Target: a DUF2442 domain-containing protein from Dyadobacter.

Target sequence: MIDIADDLDRMILDSGLQIRHFGFARDLDLALFILTNKRVITRSLSSFPDLKKAEDYDLDQYRISEMGIHWPELDVDISLRGLLQEEKVLTK

Starting antibody Fv, numbered sequentially along each chain: VH: QVQLKQSGAELVRPGASVKLSCKASGYTSAFVFMNWLKKRPGQGLEWIARILPYDGYKYYNENFKDKATLTAEKSSSNVYMQLSSLTSEDSAVYFCARDPWWYAYRGGGPLDVWGTGTTVTVSS VL: DIVMTQSQKFMSTSGGDRVSITCKTSQNVNNSVAWFQQKPGQSPKLLIYSASNRHTGVSDRFTGSGSGTEFIFTISYAQSEDLADYFCHQYYRNPHTFGAGTKLELK

The two are predicted to dock like this:
Amino acid sequence: MIDIADDLDRMILDSGLQIRHFGFARDLDLALFILTNKRVITRSLSSFPDLKKAEDYDLDQYRISEMGIHWPELDVDISLRGLLQEEKVLTK
Amino acid sequence: QVQLKQSGAELVRPGASVKLSCKASGYTSAFVFMNWLKKRPGQGLEWIARILPYDGYKYYNENFKDKATLTAEKSSSNVYMQLSSLTSEDSAVYFCARDPWWYAYRGGGPLDVWGTGTTVTVSS
Amino acid sequence: DIVMTQSQKFMSTSGGDRVSITCKTSQNVNNSVAWFQQKPGQSPKLLIYSASNRHTGVSDRFTGSGSGTEFIFTISYAQSEDLADYFCHQYYRNPHTFGAGTKLELK
Repeated sequence: MIDIADDLDRMILDSGLQIRHFGFARDLDLALFILTNKRVITRSLSSFPDLKKAEDYDLDQYRISEMGIHWPELDVDISLRGLLQEEKVLTK
Repeated sequence: QVQLKQSGAELVRPGASVKLSCKASGYTSAFVFMNWLKKRPGQGLEWIARILPYDGYKYYNENFKDKATLTAEKSSSNVYMQLSSLTSEDSAVYFCARDPWWYAYRGGGPLDVWGTGTTVTVSS
Repeated sequence: DIVMTQSQKFMSTSGGDRVSITCKTSQNVNNSVAWFQQKPGQSPKLLIYSASNRHTGVSDRFTGSGSGTEFIFTISYAQSEDLADYFCHQYYRNPHTFGAGTKLELK
């Protein structure tokens, strides 16, 4: 067990919270990150230029890890911690 | 606050393998990449690979994918790099360095904390 | 791979002068460039990240600028403690790549 440095890391690790699924809607400029607790984090797809310019097939070629979501073919990694941290900033 | 302590110098024979270690002390986060880099005299740094220590997700520089293998112990914050089939070209100082993965978009960032370096000498 | 070019291998200072080092990239890296200082026998030290942001504890004598394919690192008032190797680093795309470095020497 690693030493957890802050409350956000601890919350994610203790709860087992992960990204489970990614969806998108290009006509609405939407990126959807569906979490294991069924909550959804919504971002503008344009916030991720390398995802926006990719073809639909390539957007479906993602891999989930405990800490985030990865598109190896697109050289894109998106952090669950980062999504949650930015969610807090955006809702303030 | 965070310090990266690397294992001691290695003198090894050609054809052997060596396992280098890097241990974070102080606070750790599951959301950081640990990177390994190679430095030979008169040459620039070469990025070898990185690992998310908690889940074991790894990236390798194509030039090192048959040379280096990264592993991690998530309970102890130890990260390891094994170098195989050593030749004189592998003689170098090897650094570990971390970058935070705290932003939503893109893994990888500035290497904000560096280890002390481990010198590997492959005798001919 | 993205090539990072520092055209000046050596720079000289008499002390107290302004020193600028240029790093050019073979592809657009937006602002994902860092600058490091490395003294003999020591690990690299992060000075500038995201092209222009100073890392915590770094003197305001060190500045960075640029975006895209050309980046400039500047020491506004060079001191003897600044004699070191300086190199740029792109972290925009894997594999990460580094400039070969510029050695700042006493004239």

All structures and outcomes here are a model's predictions, not laboratory measurements.

## Step 1: VL 92 and 94

VL Y92→K and N94→E, both in CDR-L3, are predicted to destabilize the complex severely. In the starting design, our first reference, VL Y92 grazes target D75 and N94 hydrogen-bonds to it. The variant cannot be placed reliably, but a glutamate beside that aspartate may be repelled.

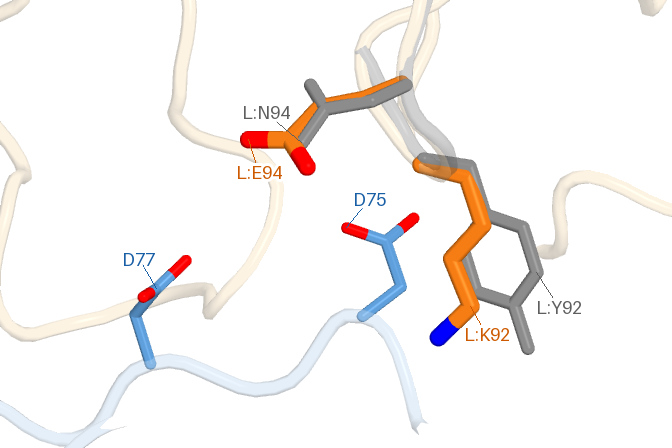
VL N94→E and Y92→K overlaid on the reference pose near target D75 and D77, with old side chains gray, new ones orange and target residues blue. In every panel, a dashed line is a polar contact in that particular model; the description keeps to bonds found in a majority of the models.

## Step 2: VH 105 and VL 93

With VH Y105→W and VL R93→M, computed binding goes down. VH Y105, in CDR-H3, lies against target F48, P49 and V76 and hydrogen-bonds to D50; tryptophan keeps only F48. Methionine forfeits the salt bridge from VL R93 to target D50. Both edits leave that aspartate, which may explain the loss.

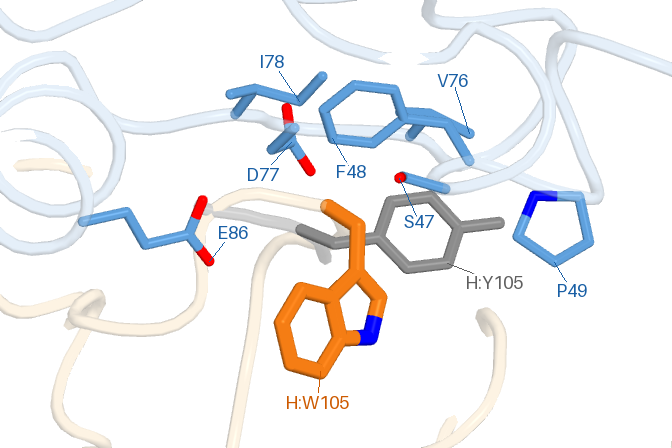
VH Y105→W near target F48, P49 and V76.

## Step 3: VL 96

VL H96→Q, in CDR-L3, gives a predicted gain and becomes the reference. Neither side chain touches the target consistently, so the effect is probably indirect. VH R106 gains a hydrogen bond to the target D75 backbone, while VH D55 loses packing with target M67.

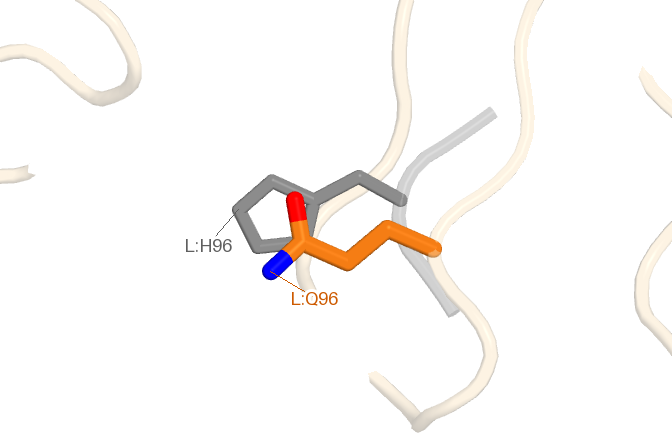
VL H96→Q, with no target residue close enough to show.

## Step 4: VH 28 and 57

The modelled interface deteriorates with VH T28→V and Y57→V. In CDR-H1, V28 trades a glancing contact with target D9 for a backbone hydrogen bond to D3. In CDR-H2, V57 meets target H70 as the tyrosine did. VH F33 slips off target D77, but the contacts give no clear explanation.

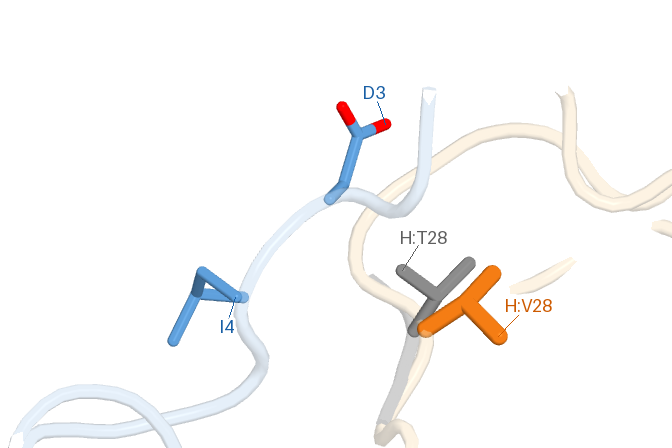
VH T28→V near target D3 and I4.

## Step 5: VH 29, 31, 101 and VL 93

VH S29→H, F31→V and W101→L with VL R93→N bring a large predicted loss. In the reference, VH S29 hydrogen-bonds to target D9, VH F31 rests among target D9, I12, M67 and R81, and VH W101 covers target M67, G68, H70 and D77 to S79. No dependable pose emerges. Smaller side chains may underfill both aromatic sites, and VL 93 also loses its charge.

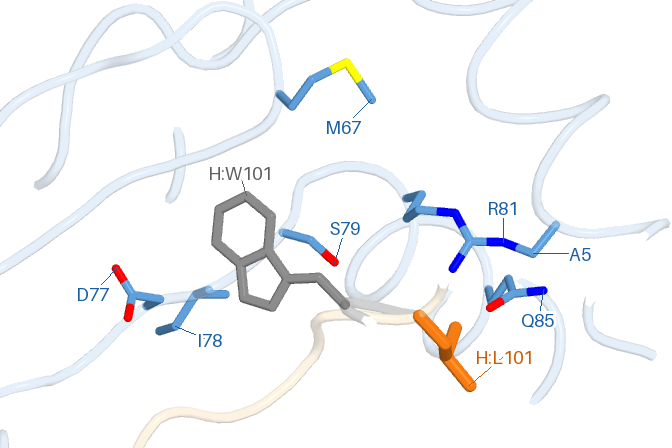
VH W101→L near target M67, D77, I78 and S79.

## Step 6: VH 27 and VL 94

Computed binding drops sharply with VH Y27→D and VL N94→E. The reference has VH Y27 hydrogen-bonded to target D6 and VL N94 against target D75. The variant's pose is uncertain, but each edit puts an acid where it would face another, suggesting repulsion.

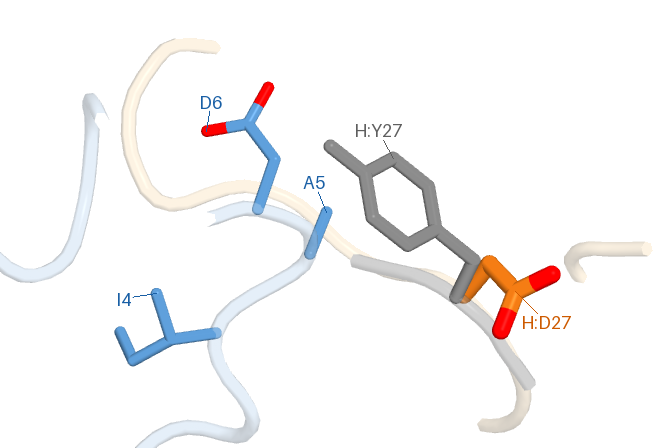
VH Y27→D near target I4, A5 and D6.

## Step 7: VH 27, 31, 55 and VL 93

A variant with VH Y27→H, F31→I, D55→Y and VL R93→W is predicted to bind far more weakly. VH D55, in CDR-H2, hydrogen-bonds to target S65 and the backbone of E66 and M67, a close fit that tyrosine probably cannot copy. Tryptophan cannot replace the VL R93 salt bridge either. Without a reliable pose, the edits' shares remain unknown.

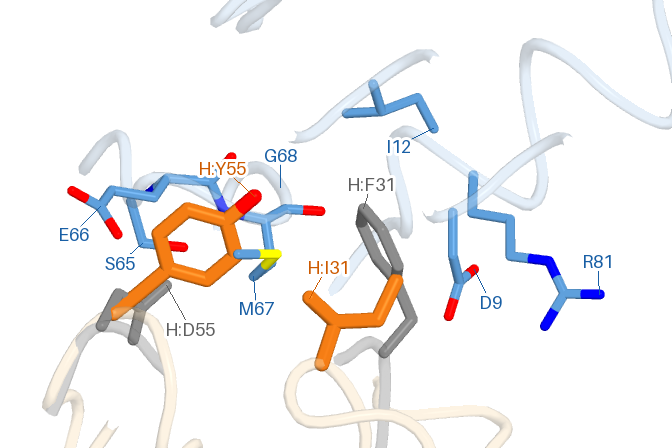
VH F31→I and D55→Y overlaid on the reference pose near target D9, I12, S65, E66 and M67.

## Step 8: VH 52 and VL 55

The modelled interface improves with VH L52→N and VL H55→V, and both carry forward. VH L52 only brushes target S65 and H70, whereas asparagine sits against M67. Nearby, VH D55 regains packing with target M67, and VH W101 adds a hydrogen bond to the target D77 backbone. CDR-H2 may be seating better, though VL 55, in CDR-L2 and without lasting target contact, could contribute indirectly.

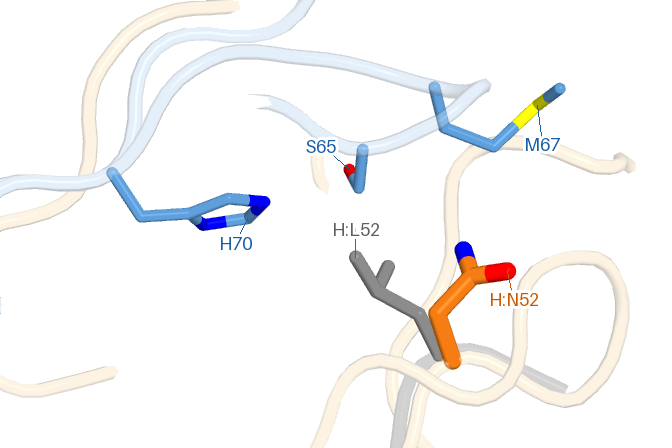
VH L52→N near target S65, M67 and H70.

## Step 9: VH 59, 99, 102 and VL 30

VH Y59→F, D99→Q and W102→P with VL N30→G are predicted to stabilize the complex, making a new reference. Without its hydroxyl, the VH 59 ring settles against target P72, a suitably nonpolar partner. VH W102 touches target M1 and forms a backbone hydrogen bond with G82, while proline just skims S79, R81, G82 and Q85. VH 99 and VL 30 stay off the target. Proline may stiffen CDR-H3, but no single edit can be credited.

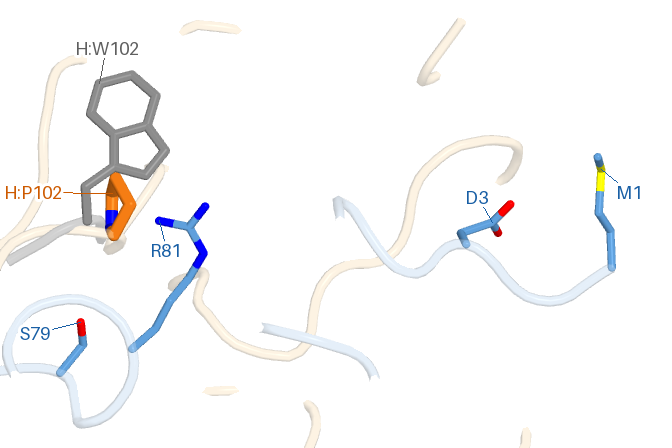
VH W102→P near target M1, S79 and R81.

## Step 10: VH 27, 50, 103 and VL 93

VH Y27→E, R50→T and Y103→I with VL R93→E send computed binding steeply down. The edits remove the arginines that pair VH 50 with target D77 and VL 93 with target D50, and add acids facing an acidic surface. VH Y103 binds target S79 through its backbone, so its replacement is harder to judge. No trustworthy pose results, but charge mismatch is a plausible cause.

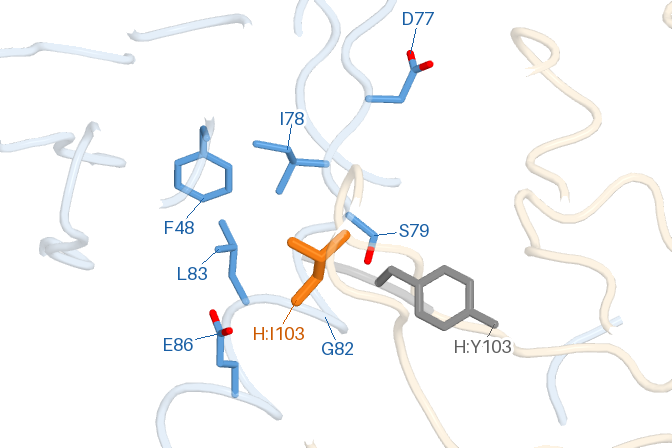
VH Y103→I near target I78, S79 and G82.

## Step 11: VH 28 and 55

A large predicted loss follows VH T28→Y and D55→Y. VH 28 loses its faint contact with target D3. VH Y55 still touches target E66 and M67, but the aspartate's hydrogen bonds to them and to S65 vanish, and the pose shifts. Those bonds may help hold the antibody in register.

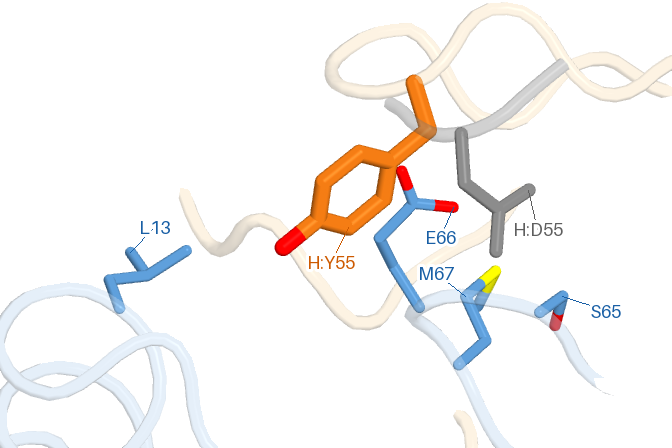
VH D55→Y near target S65, E66 and M67.

## Step 12: VH 57, 101, 105 and VL 94

The modelled interface deteriorates badly with VH Y57→H, W101→Q, Y105→H and VL N94→K. VH H57 hydrogen-bonds to target H70 but leaves R63 and S65, and VL K94 adds salt bridges to target D75 and D77. Meanwhile VH Q101 retains only a trace of the tryptophan's footprint, and VH H105 disengages. The new polar contacts apparently cannot offset the lost aromatic packing.

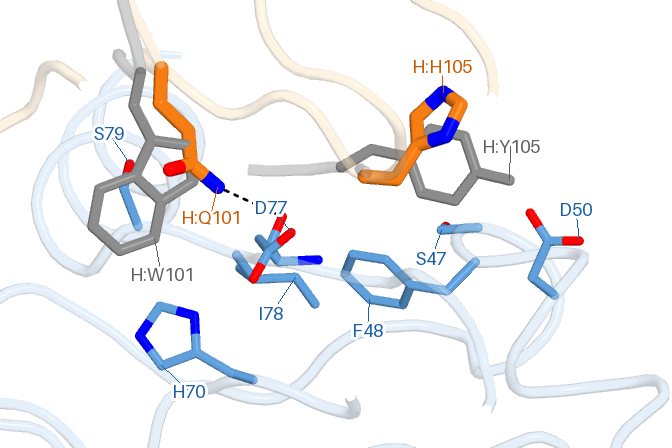
VH W101→Q and Y105→H near target F48, D50, H70, D77 and S79.

## Step 13: VH 55, 103, 105 and VL 94

VH D55→V, Y103→K and Y105→W with VL N94→H are predicted to destabilize the complex greatly. Valine cannot make the side-chain hydrogen bonds of VH D55, and tryptophan lacks the tyrosine hydroxyl that can reach target D50. The other edits alter residues whose backbones bind target S79 and D75. The model finds no convincing pose, so these are only possible causes.

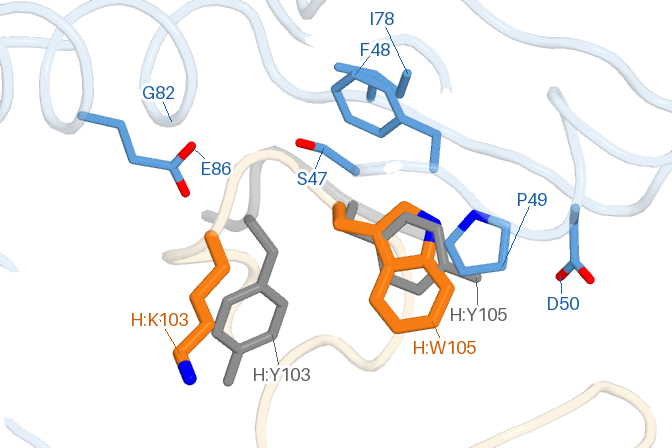
VH Y105→W and Y103→K near target F48, P49, D50 and E86.

## Step 14: VH 54, 59, 101 and 107

With VH Y54→R, F59→W, W101→Y and G107→I, the design is predicted to bind much more weakly. VH R54 exchanges packing against target L13 and M67 for a salt bridge to E66. VH Y101 keeps only target M67, while VH W59 leaves target P72 for M67, H70 and D77, surface the original tryptophan covered. VH 107 loses a light touch on target D77. Even another aromatic seems a poor substitute for VH W101, at least in this combination.

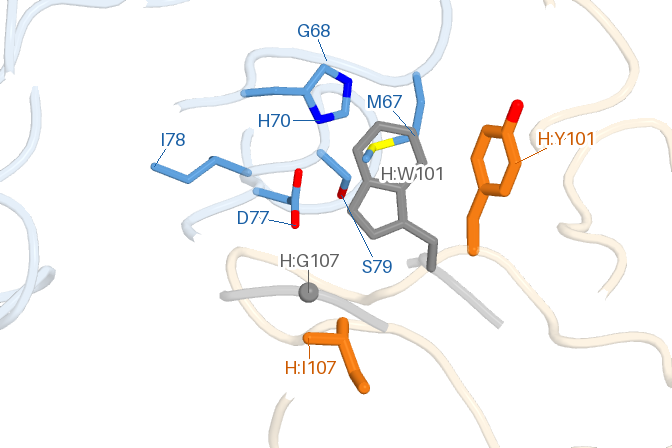
VH W101→Y and G107→I near target M67, H70, D77 and S79.

## Step 15: VH 29, 54, 58 and VL 95

Computed binding falls heavily with VH S29→F, Y54→L, K58→L and VL P95→R. Phenylalanine drops the serine's hydrogen bond to target D9, and VH L54 meets target E66 instead of L13 and M67. VH 58 and VL 95 make no lasting contact before or after. The pose shifts, perhaps because its hold on the target's D9–L13 helix loosens.

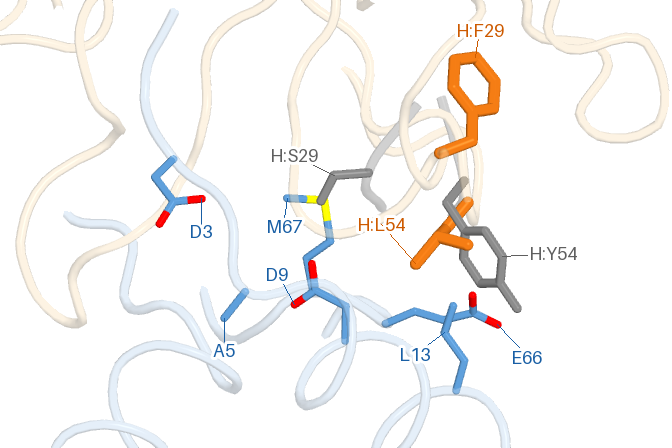
VH Y54→L and S29→F near target D9, L13, E66 and M67.

## Step 16: VH 31 and 54

VH F31→S and Y54→F yield a predicted loss. Serine hydrogen-bonds to target D9 and still touches R81, but gives up I12, M67 and S79. VH F54 leaves target L13 and M67 and merely grazes E66. Both edits uncover the same hydrophobic patch, a likely cost.

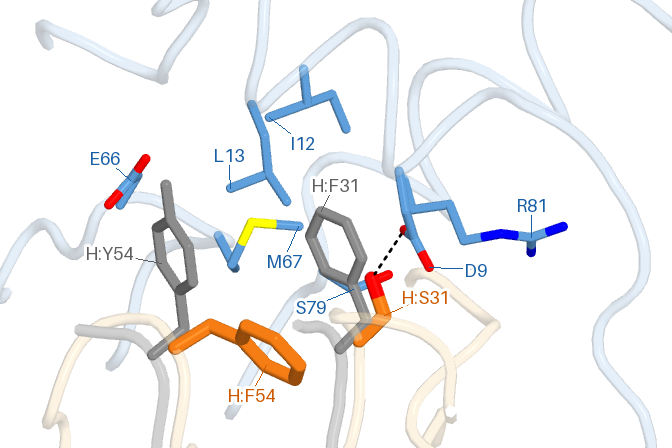
VH F31→S and Y54→F near target D9, I12, L13 and M67.

## Step 17: VH 31

VH F31→M alone is predicted to destabilize the complex. Methionine keeps target D9, I12, M67 and R81 but misses S79, and VH W101 loses its hydrogen bond to the target D77 backbone. Hydrophobicity appears insufficient here; a rigid ring may fill the site better.

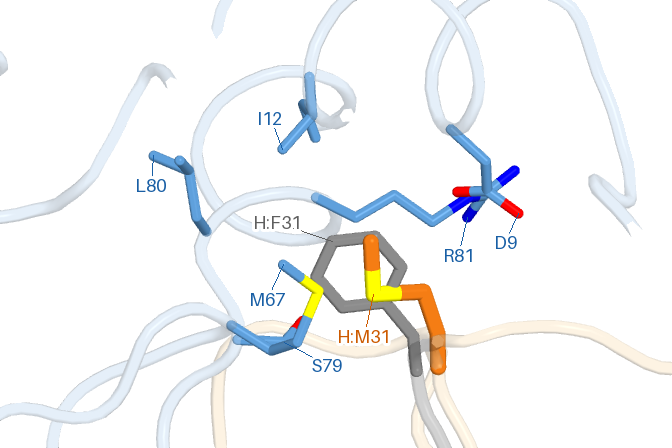
VH F31→M near target D9, I12, M67, S79 and R81.

## Step 18: VH 27 and 57

Computed binding declines with VH Y27→Q and Y57→A. VH Y27 lies along target D3, I4 and A5, whereas glutamine reaches only A5. VH Y57 spans target R63, S65 and H70, which alanine largely vacates. VH Y54 also leaves target L13 and M67, so reduced aromatic coverage may be responsible.

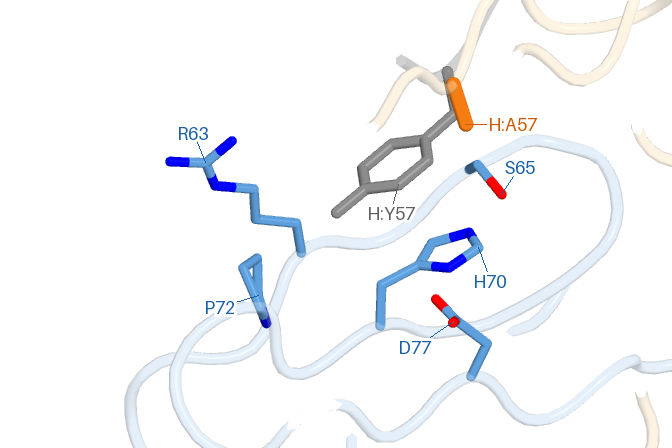
VH Y57→A near target R63, S65 and H70.

## What the predictions favor

The best design is the step 9 reference, with a confidently modelled interface and much tighter predicted binding than the start. It carries VH L52→N, Y59→F, D99→Q and W102→P, and VL N30→G, H55→V and H96→Q.

Final sequence: VH: QVQLKQSGAELVRPGASVKLSCKASGYTSAFVFMNWLKKRPGQGLEWIARINPYDGYKFYNENFKDKATLTAEKSSSNVYMQLSSLTSEDSAVYFCARQPWPYAYRGGGPLDVWGTGTTVTVSS VL: DIVMTQSQKFMSTSGGDRVSITCKTSQNVGNSVAWFQQKPGQSPKLLIYSASNRVTGVSDRFTGSGSGTEFIFTISYAQSEDLADYFCHQYYRNPQTFGAGTKLELK

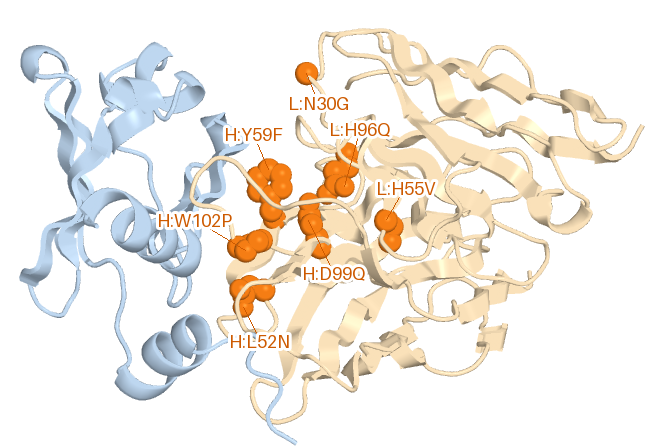
The final complex, with the target pale blue, the antibody pale orange and side chains that differ from the start as orange spheres.

The predictions favor aromatic coverage: VH W101 across the target's strands, VH F31 and Y54 around target I12, L13 and M67, VH Y105 at target F48, P49 and D50, and tyrosines at VH 27 and 57. Of these, only F31 is tested alone; the others are inferred from combined edits.

They also favor well-matched polar partners: VH R50 for target D77, VL R93 and VH R106 for target D50, VH S29 for target D9, VL N94 at target D75, and a compact VH D55 at target S65 to M67.

The predicted gains come from positions with little, peripheral or no target contact. The models argue against shrinking the central aromatics, even in return for new polar contacts, against replacing VH D55 with a hydrophobic residue, and against adding acids opposite the target's aspartates.